# A helical minibinder against ribosomal protein uS7

The target is uS7, a protein of the small ribosomal subunit, here from candidate phyla bacteria. Its site combines a short strand with a helical stretch that leads into a loop and a cluster of aromatic side chains.

Target sequence: MEVEDKMVGKFINQVMERGKKTVARKIVYGAFKLVKTESKKDPVEVFRKAIENSAPLLQVRSRRVGGATYQVPMEVKPEKATSLAMKWILAAARAKKGKSMMVKLAEELLAAYKNEGAAVRKKEDTHRMAEANRAFAHFAW

Starting binder sequence: SKEFIKMLKKNIKFNQKQLRKMIKELKRVEGKDPEEAREARKWIRYYKKQIRINKKMLREELRKQ

This is the structural model for those sequences.
């Protein structure tokens, strides 16, 4: 149970509200216990796979050239991609209704582990928008 | 998804705004600066194409609803 995984620590910090780290740790490790019970897998490994499945490779960014502004697909750096995945997982969990936060988070982690759920859909939609702007690269400027 | 529909609508509005700006720019430089006029016409074609693509994607996504 003692955690040395730096990625879990970063996620706890994102879960934390108003400096209440003890509450955030309880939510995250409570969710991990539920993940272990439901999946029979190492919760840290489930968590890492959930992040991987939710992390975008590309996103659209605005670029200015002369007097024109347009949308360009750009690669997402690994650290940013991890941060976005954590953000989307947390947002997806918080959007669920009628359950404790640790149950909501466990459900989203398990869904993302299976390459399903709202966080993974957000990654997929982000990639679809990047693809929608790809034809621009062939436009003669 | 409902979120993707929002993203498409935002992108359409963005490109429509840029298109209007570039049409205004073309009118300002047309007949005065041929290079600037050619550049403005290139961007107008680009924004029109992006709007058409995004609207097609939006129609397809709405049909899944």
């Amino acid at each position: 149970m003692e955690v040395e995984d730096k990625m879990v620590g970063k996620f706890i910090n994102q879960v934390m509200e108003r400096g209440k780290k003890t509450v955030a740790r309880k939510i995250v490790y409570g969710a991990f216990k539920l993940v272990k019970t439901e999946s029979k897998k190492d919760p840290v490994e489930v968590f890492r796979k959930a992040i991987e499945n939710s992390a975008p490779l590309l996103q659209v960014r605005s670029r200015r050239v002369g007097g024109a502004t347009y949308q360009v697909p750009m690669e997402v750096k690994p650290e940013k991609a991890t941060s976005l995945a954590m953000k989307w997982i947390l947002a997806a969990a918080r959007a669920k209704k009628g359950k404790s936060m640790m149950v909501k988070l466990a459900e989203e982690l398990l869904a993302a582990y299976k390459n399903e759920g709202a966080a993974v859909r957000k990654k997929e939609d982000t990639h679809r928008m990047a693809e929608a702007n790809r034809a621009f690269a062939h436009f003669a400027w | 998804s409902k979120e993707f529909i929002k993203m498409l609508k935002k992108n359409i509005k963005f490109n429509q705004k840029q298109l209007r700006k570039m049409i205004k720019e073309l009118k300002r430089v047309e007949g005065k600066d041929p290079e600037e006029a050619r550049e403005a016409r290139k961007w107008i074609r680009y924004y029109k194409k992006q709007i058409r693509i995004n609207k097609k994607m939006l129609r397809e996504e709405l049909r899944k609803q």

On the target, the strand spans A68 to Q71, the helix presents D125, R128, M129, A132 and N133, and the aromatic cluster includes F136, H138 and F139. The binder has 65 residues and two helices. All structures and binding effects described here are computed, and none is measured in a laboratory. Each step makes one or more replacements in the working design, the best binder so far, and is judged against it.

## The first helix and its partners

Step 1 replaces F with L at position 4. The model reports severely impaired binding. Binder F4 rests against target D125, R128 and M129, whereas the leucine variant cannot be placed reliably, so there are no new contacts to interpret. Phenylalanine stays.

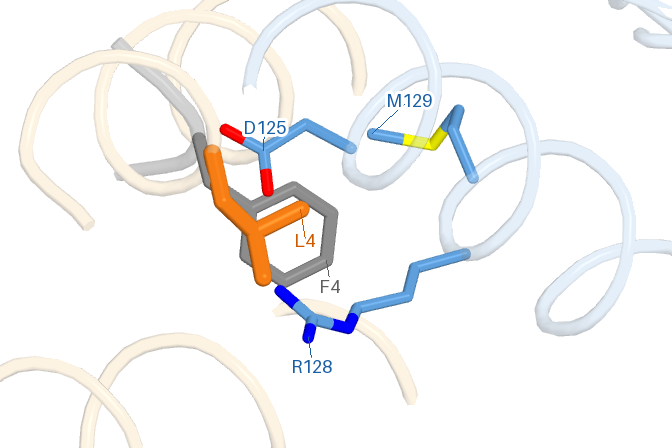
F to L at position 4 beside target D125, R128 and M129, with the old side chain gray, the new one orange and target residues blue. Only one of the repeated predictions is pictured each time, with dashes for its possible hydrogen bonds; a bond that most other predictions lack is treated as absent in the text.

Step 2, Q to E at position 18, is a predicted gain for binding. Both side chains only graze target T69, so the contacts do not explain the benefit. E18 enters the working design.

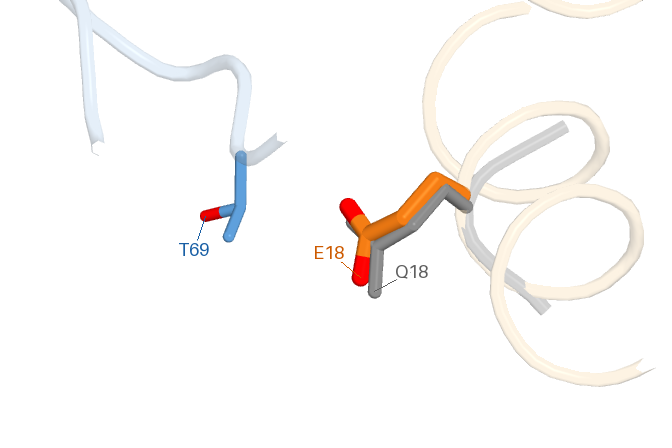
Q to E at position 18, near target T69.

Step 3 combines F to L at position 4, K to R at position 9 and Y to F at position 47, and is expected to lower affinity. Binder L4 keeps the partners of F4, and position 9 has no lasting contact either way. F47 lies against target A68 and Y70 but lacks the hydroxyl that hydrogen-bonds to the T69 backbone. That loss is a plausible cost, although position 4 may also contribute. None of the three is kept.

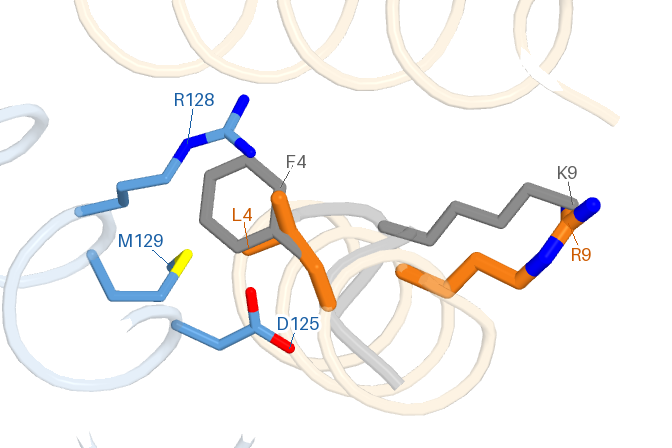
F to L at position 4 and K to R at position 9, with target D125, R128 and M129.

For step 4, S to T at position 1 and N to L at position 11, the model gives impaired binding. Threonine preserves the hydrogen bond to target D125. Leucine touches target M129, A132 and N133 but cannot reproduce the asparagine's hydrogen bond to N133, and binder M7 and L8 lose contacts nearby. New contacts from the second helix apparently do not compensate, and both replacements are dropped.

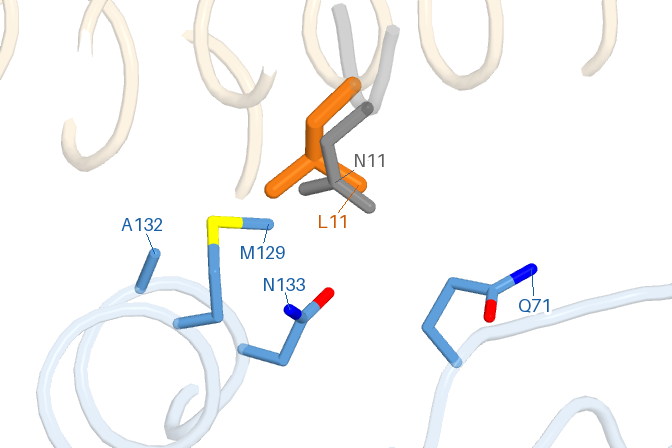
N to L at position 11, among target Q71, M129, A132 and N133.

## The aromatic cluster and its surroundings

Step 5 makes E to K at position 36, W to F at position 43 and Y to L at position 46, together a large predicted gain for binding. Position 36 has no steady partner before or after. Binder F43 retains target A68 and Y70 and exchanges W141 for F136 and F139. L46 keeps target F136 and F139, gives up Y70, A135 and W141, and reaches H138. Binder Y47 also gains contact with F136, and K49 with A135. The smaller hydrophobic side chains may let the helix settle against the aromatic cluster, though no single replacement can be credited. All three are carried forward.

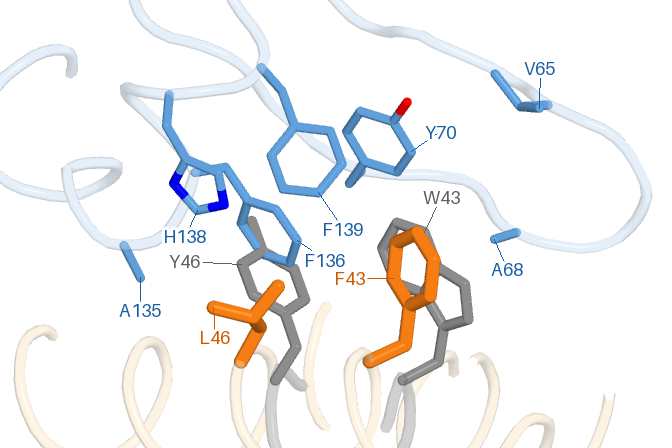
W to F at position 43 and Y to L at position 46, with target A68, Y70, F136, H138 and F139.

Step 6, N to Q at position 11 with E to A at position 61, is expected to reduce affinity. Glutamine maintains the contact with target M129 and the hydrogen bond to N133. Alanine removes the salt bridge to target R128, and binder F14 slips off Y70. The missing charge pair is a likely cost, but the longer amide could matter too. The working design stands.

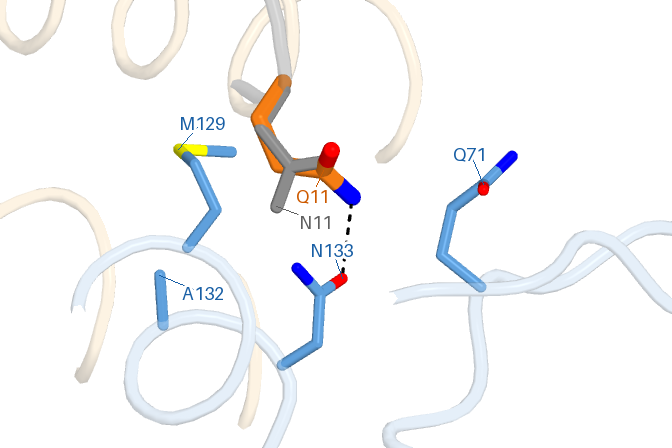
N to Q at position 11, with target Q71, M129, A132 and N133.

Step 7 brings F to D at position 4, F to Y at position 14 and F to S at position 43, and the model returns greatly impaired binding. The three phenylalanines cover the target's helix, strand and aromatic cluster between them. With all three made more polar, no dependable arrangement of the complex emerges. Lost hydrophobic surface is a reasonable explanation for the set, which is discarded.

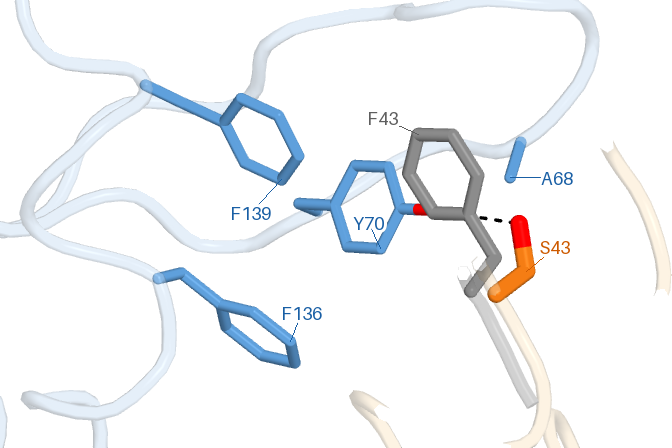
F to S at position 43, with target A68, Y70, F136 and F139.

Step 8, Y to L at position 47, is a large predicted loss for binding. Leucine still touches target F136 and adds Y70, but the hydrogen bond to the T69 backbone disappears, and binder F43 leaves A68. Binder E18 picks up a bond to that backbone without rescuing the result. Tyrosine, which stays, seems suited to joining the strand and the aromatic cluster with one side chain.

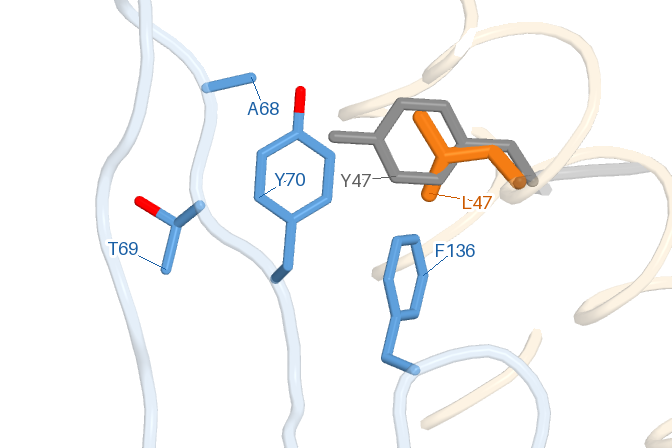
Y to L at position 47, with target A68, T69, Y70 and F136.

## Along the target helix

Step 9, F to L at position 4 with Q to S at position 50, is expected to raise affinity. Binder L4 lies on target R128 and M129, as F4 does. Serine gives up the glutamine's hydrogen bonds to target N133 and A135 and touches only F136. Meanwhile binder M7 gains target D125, and M57 gains R128 and E131. A shorter side chain at position 50 may allow a closer fit along the helix, but it is not tested alone. Both replacements are kept, and the contrast with step 1 suggests that the effect of L4 depends on the rest of the binder.

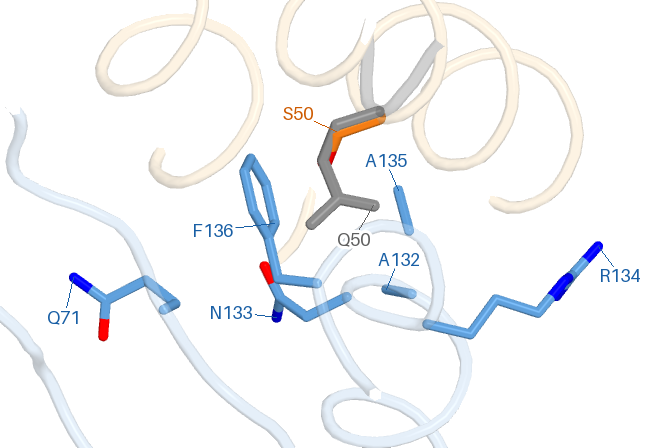
Q to S at position 50, with target A132, N133, A135 and F136.

For step 10, L to D at position 4, the model shows impaired binding. Aspartate forms a salt bridge with target R128, but it loses M129 and sits near the negative charge of D125. Binder S1, M7 and L8 also lose contacts. Repulsion and poorer packing probably outweigh the new charge pair, and leucine remains.

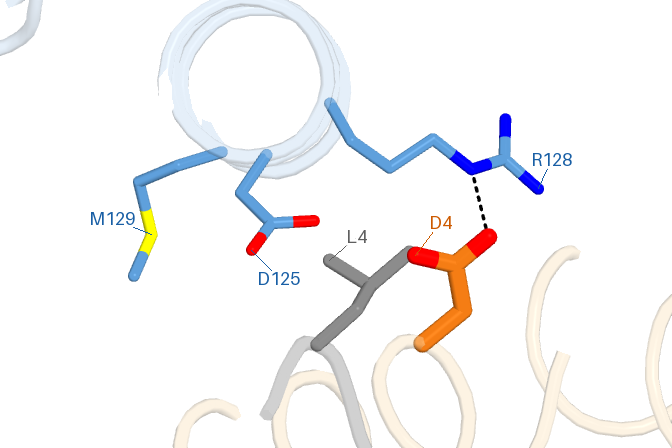
L to D at position 4, with target D125, R128 and M129.

## Around the start of each binder helix

Step 11, K to G at position 42, is predicted to be binding-neutral. The lysine only brushes target F139 and glycine has no steady contact, so there appears to be little to lose. K42 is retained.

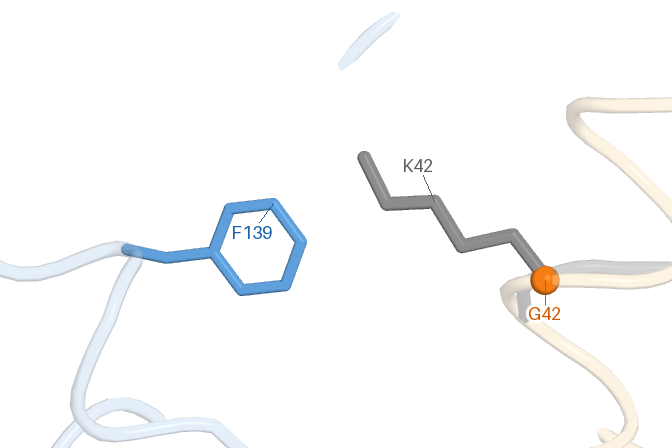
K to G at position 42, near target F139.

Step 12, K to E at position 42, is expected to leave affinity essentially intact. Glutamate also finds no lasting partner, which suggests that charge here matters little to the target. The working design is unchanged.

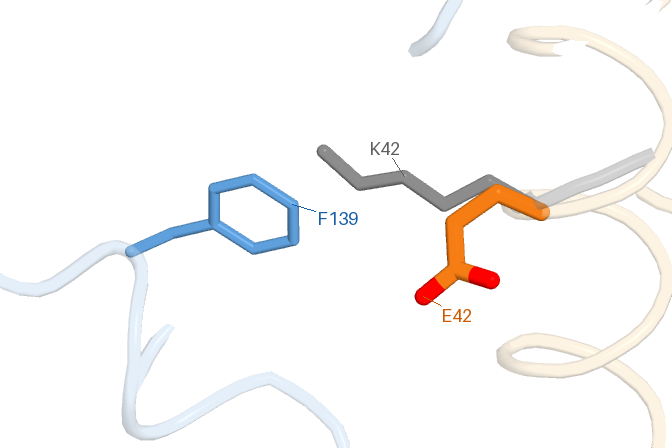
K to E at position 42, near target F139.

For step 13, K to E at position 36, modelled binding is about the same. Neither residue engages the target. Because this undoes one part of step 5, it points to the pair at positions 43 and 46 as the source of that gain. K36 stays.

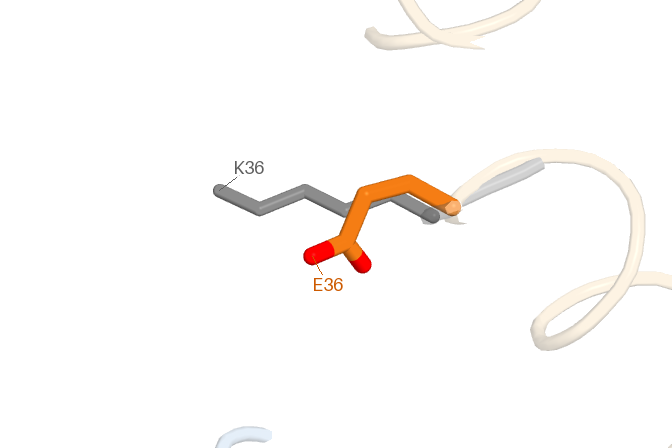
K to E at position 36, with no target residue close enough to draw.

Step 14, S to A at position 1, is computed to be binding-neutral. The hydrogen bond to target D125 is lost, but such a bond at a chain end, probably mobile and competing with water, may be worth little. Serine is kept.

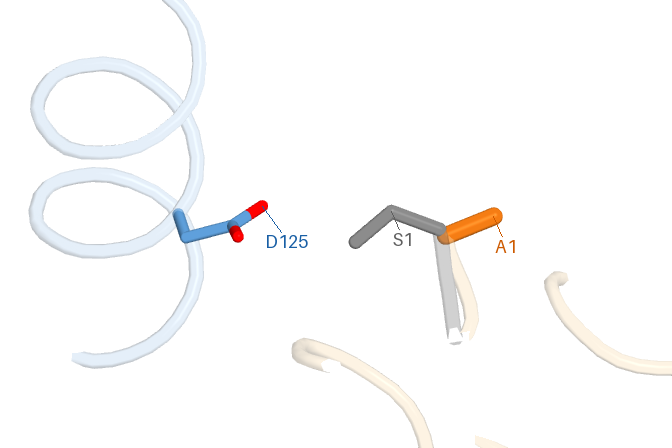
S to A at position 1, beside target D125.

## The second helix and the strand and loop it faces

Step 15, Y to F at position 47 with S to Q at position 50, is expected to lower affinity sharply. Binder F47 contacts target A68, Y70 and F136 but cannot bond to the T69 backbone. Q50 bonds to the backbone of target A132 and A135, while binder L4 and L8 both lose M129. The result fits a preference for the hydroxyl at 47 and a small residue at 50, without separating the two. Neither replacement is adopted.

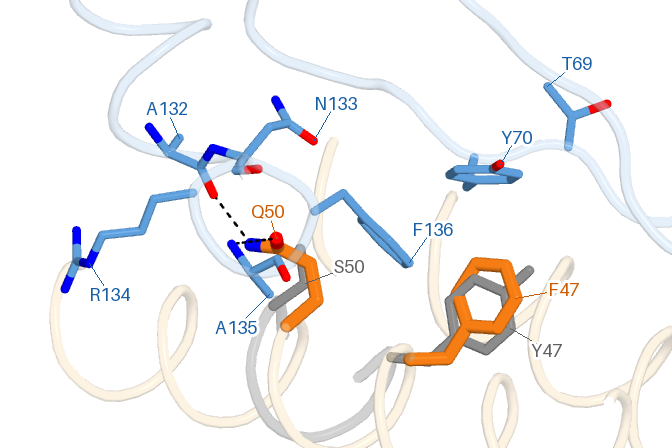
Y to F at position 47 and S to Q at position 50, with target T69, Y70, A132, A135 and F136.

For step 16, L to I at position 62, the model finds binding essentially unaltered. Neither isomer makes steady contact with the target, so the change in branching presumably goes unfelt. Leucine stays.

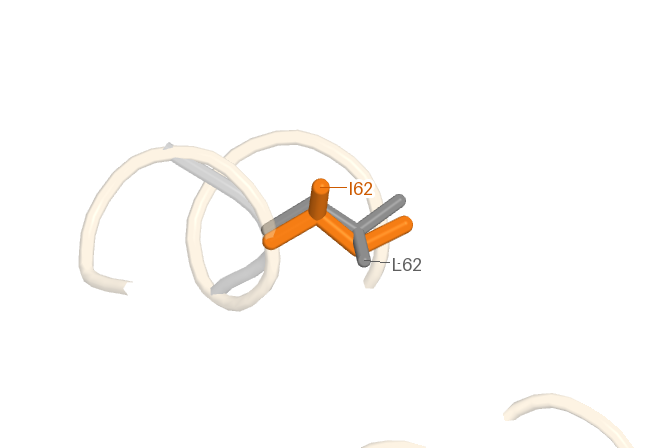
L to I at position 62, with no target residue near enough to show.

Step 17, K to V at position 49 with N to W at position 54, is a large predicted loss for binding. Position 49 trades target A135 for F136. Tryptophan gives up the asparagine's hydrogen bond to the target A132 backbone, bonds to Q71 instead, and spreads over M129, A132, N133 and F136. The binder shifts, and its N11 loses the bond to target N133. The bulky ring may be forcing a poorer fit, though the valine could share the blame. Both are rejected.

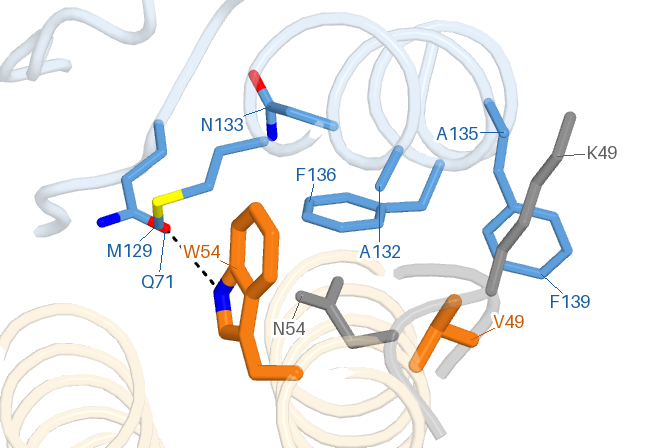
K to V at position 49 and N to W at position 54, with target Q71, M129, A132, N133, A135 and F136.

## Across the site, from helix to strand

Step 18 joins L to R at position 4, E to Q at position 18 and K to L at position 49, and is expected to weaken affinity. Arginine mirrors the aspartate of step 10: it pairs with target D125, approaches the like charge of R128 and loses M129. Binder Q18 only skims target T69, and L49 keeps the contact with A135. Both the charge at position 4 and the reversal of step 2 may contribute. The set is not kept.

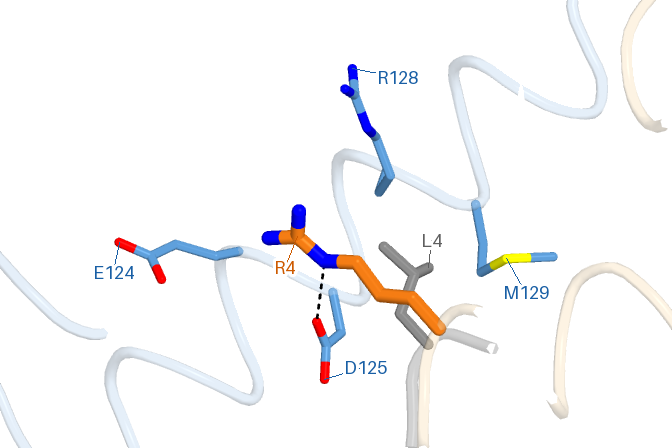
L to R at position 4, with target E124, D125, R128 and M129.

For step 19, Y to S at position 47, the model reports impaired binding. Serine scarcely reaches target Y70 and F136, and its hydroxyl, presumably on too short a side chain, makes no bond to T69. Binder E18 again bonds to that backbone without making up the difference. The contacts do not make clear why serine costs less than leucine does in step 8. Tyrosine remains.

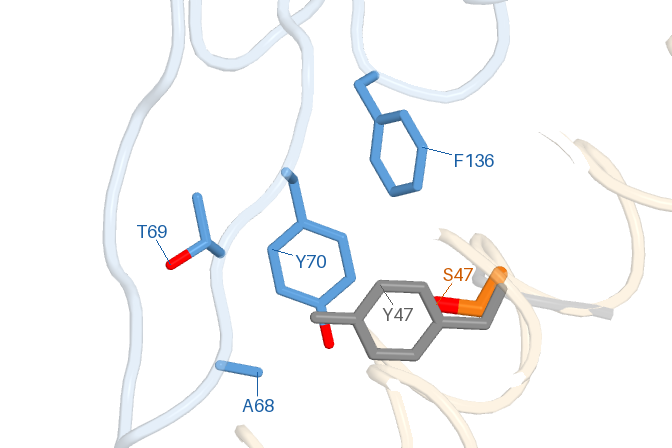
Y to S at position 47, with target A68, T69, Y70 and F136.

## The whole interface

The best design is the one from step 9, predicted to bind far better than the starting binder. It carries F to L at position 4, Q to E at 18, E to K at 36, W to F at 43, Y to L at 46 and Q to S at 50.

Final binder sequence: SKELIKMLKKNIKFNQKELRKMIKELKRVEGKDPEKAREARKFIRLYKKSIRINKKMLREELRKQ

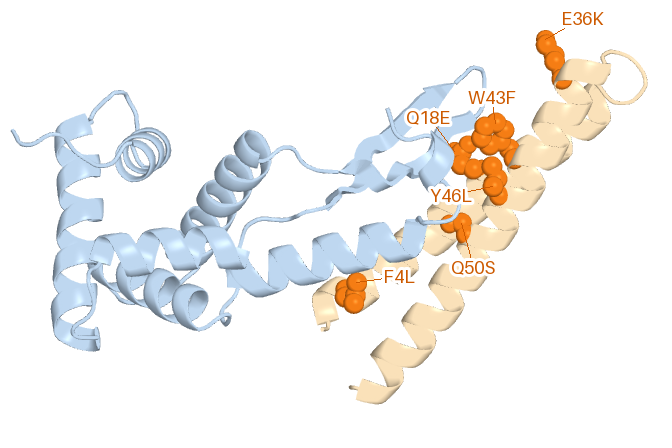
The final complex, with the target pale blue, the binder pale orange and the side chains that differ from the start as orange spheres.

The predictions favor a hydrophobic face with a few well-placed polar groups. The clearest preference is for tyrosine at binder position 47, whose ring meets target F136 while its hydroxyl reaches the T69 backbone. Binder F43 and L46 together suit the aromatic cluster better than the larger original pair, and F14 and M22 cover the strand. Against the target helix, position 4 favors a hydrophobic residue, supported by binder M7, L8, I53 and M57, with leucine succeeding there only alongside S50. Glutamate is favored over glutamine at 18, for no evident structural reason.

The bonds from binder N11, N54 and E61 to target N133, A132 and R128, respectively, seem worth keeping, although that evidence comes from combined replacements. Binder positions 1, 36, 42 and 62 tolerate the single changes tried. The predictions argue against replacing Y47 and against either charge at position 4, where the target presents both signs. More tentatively, they disfavor added bulk at 50 or 54 and making the hydrophobic face polar.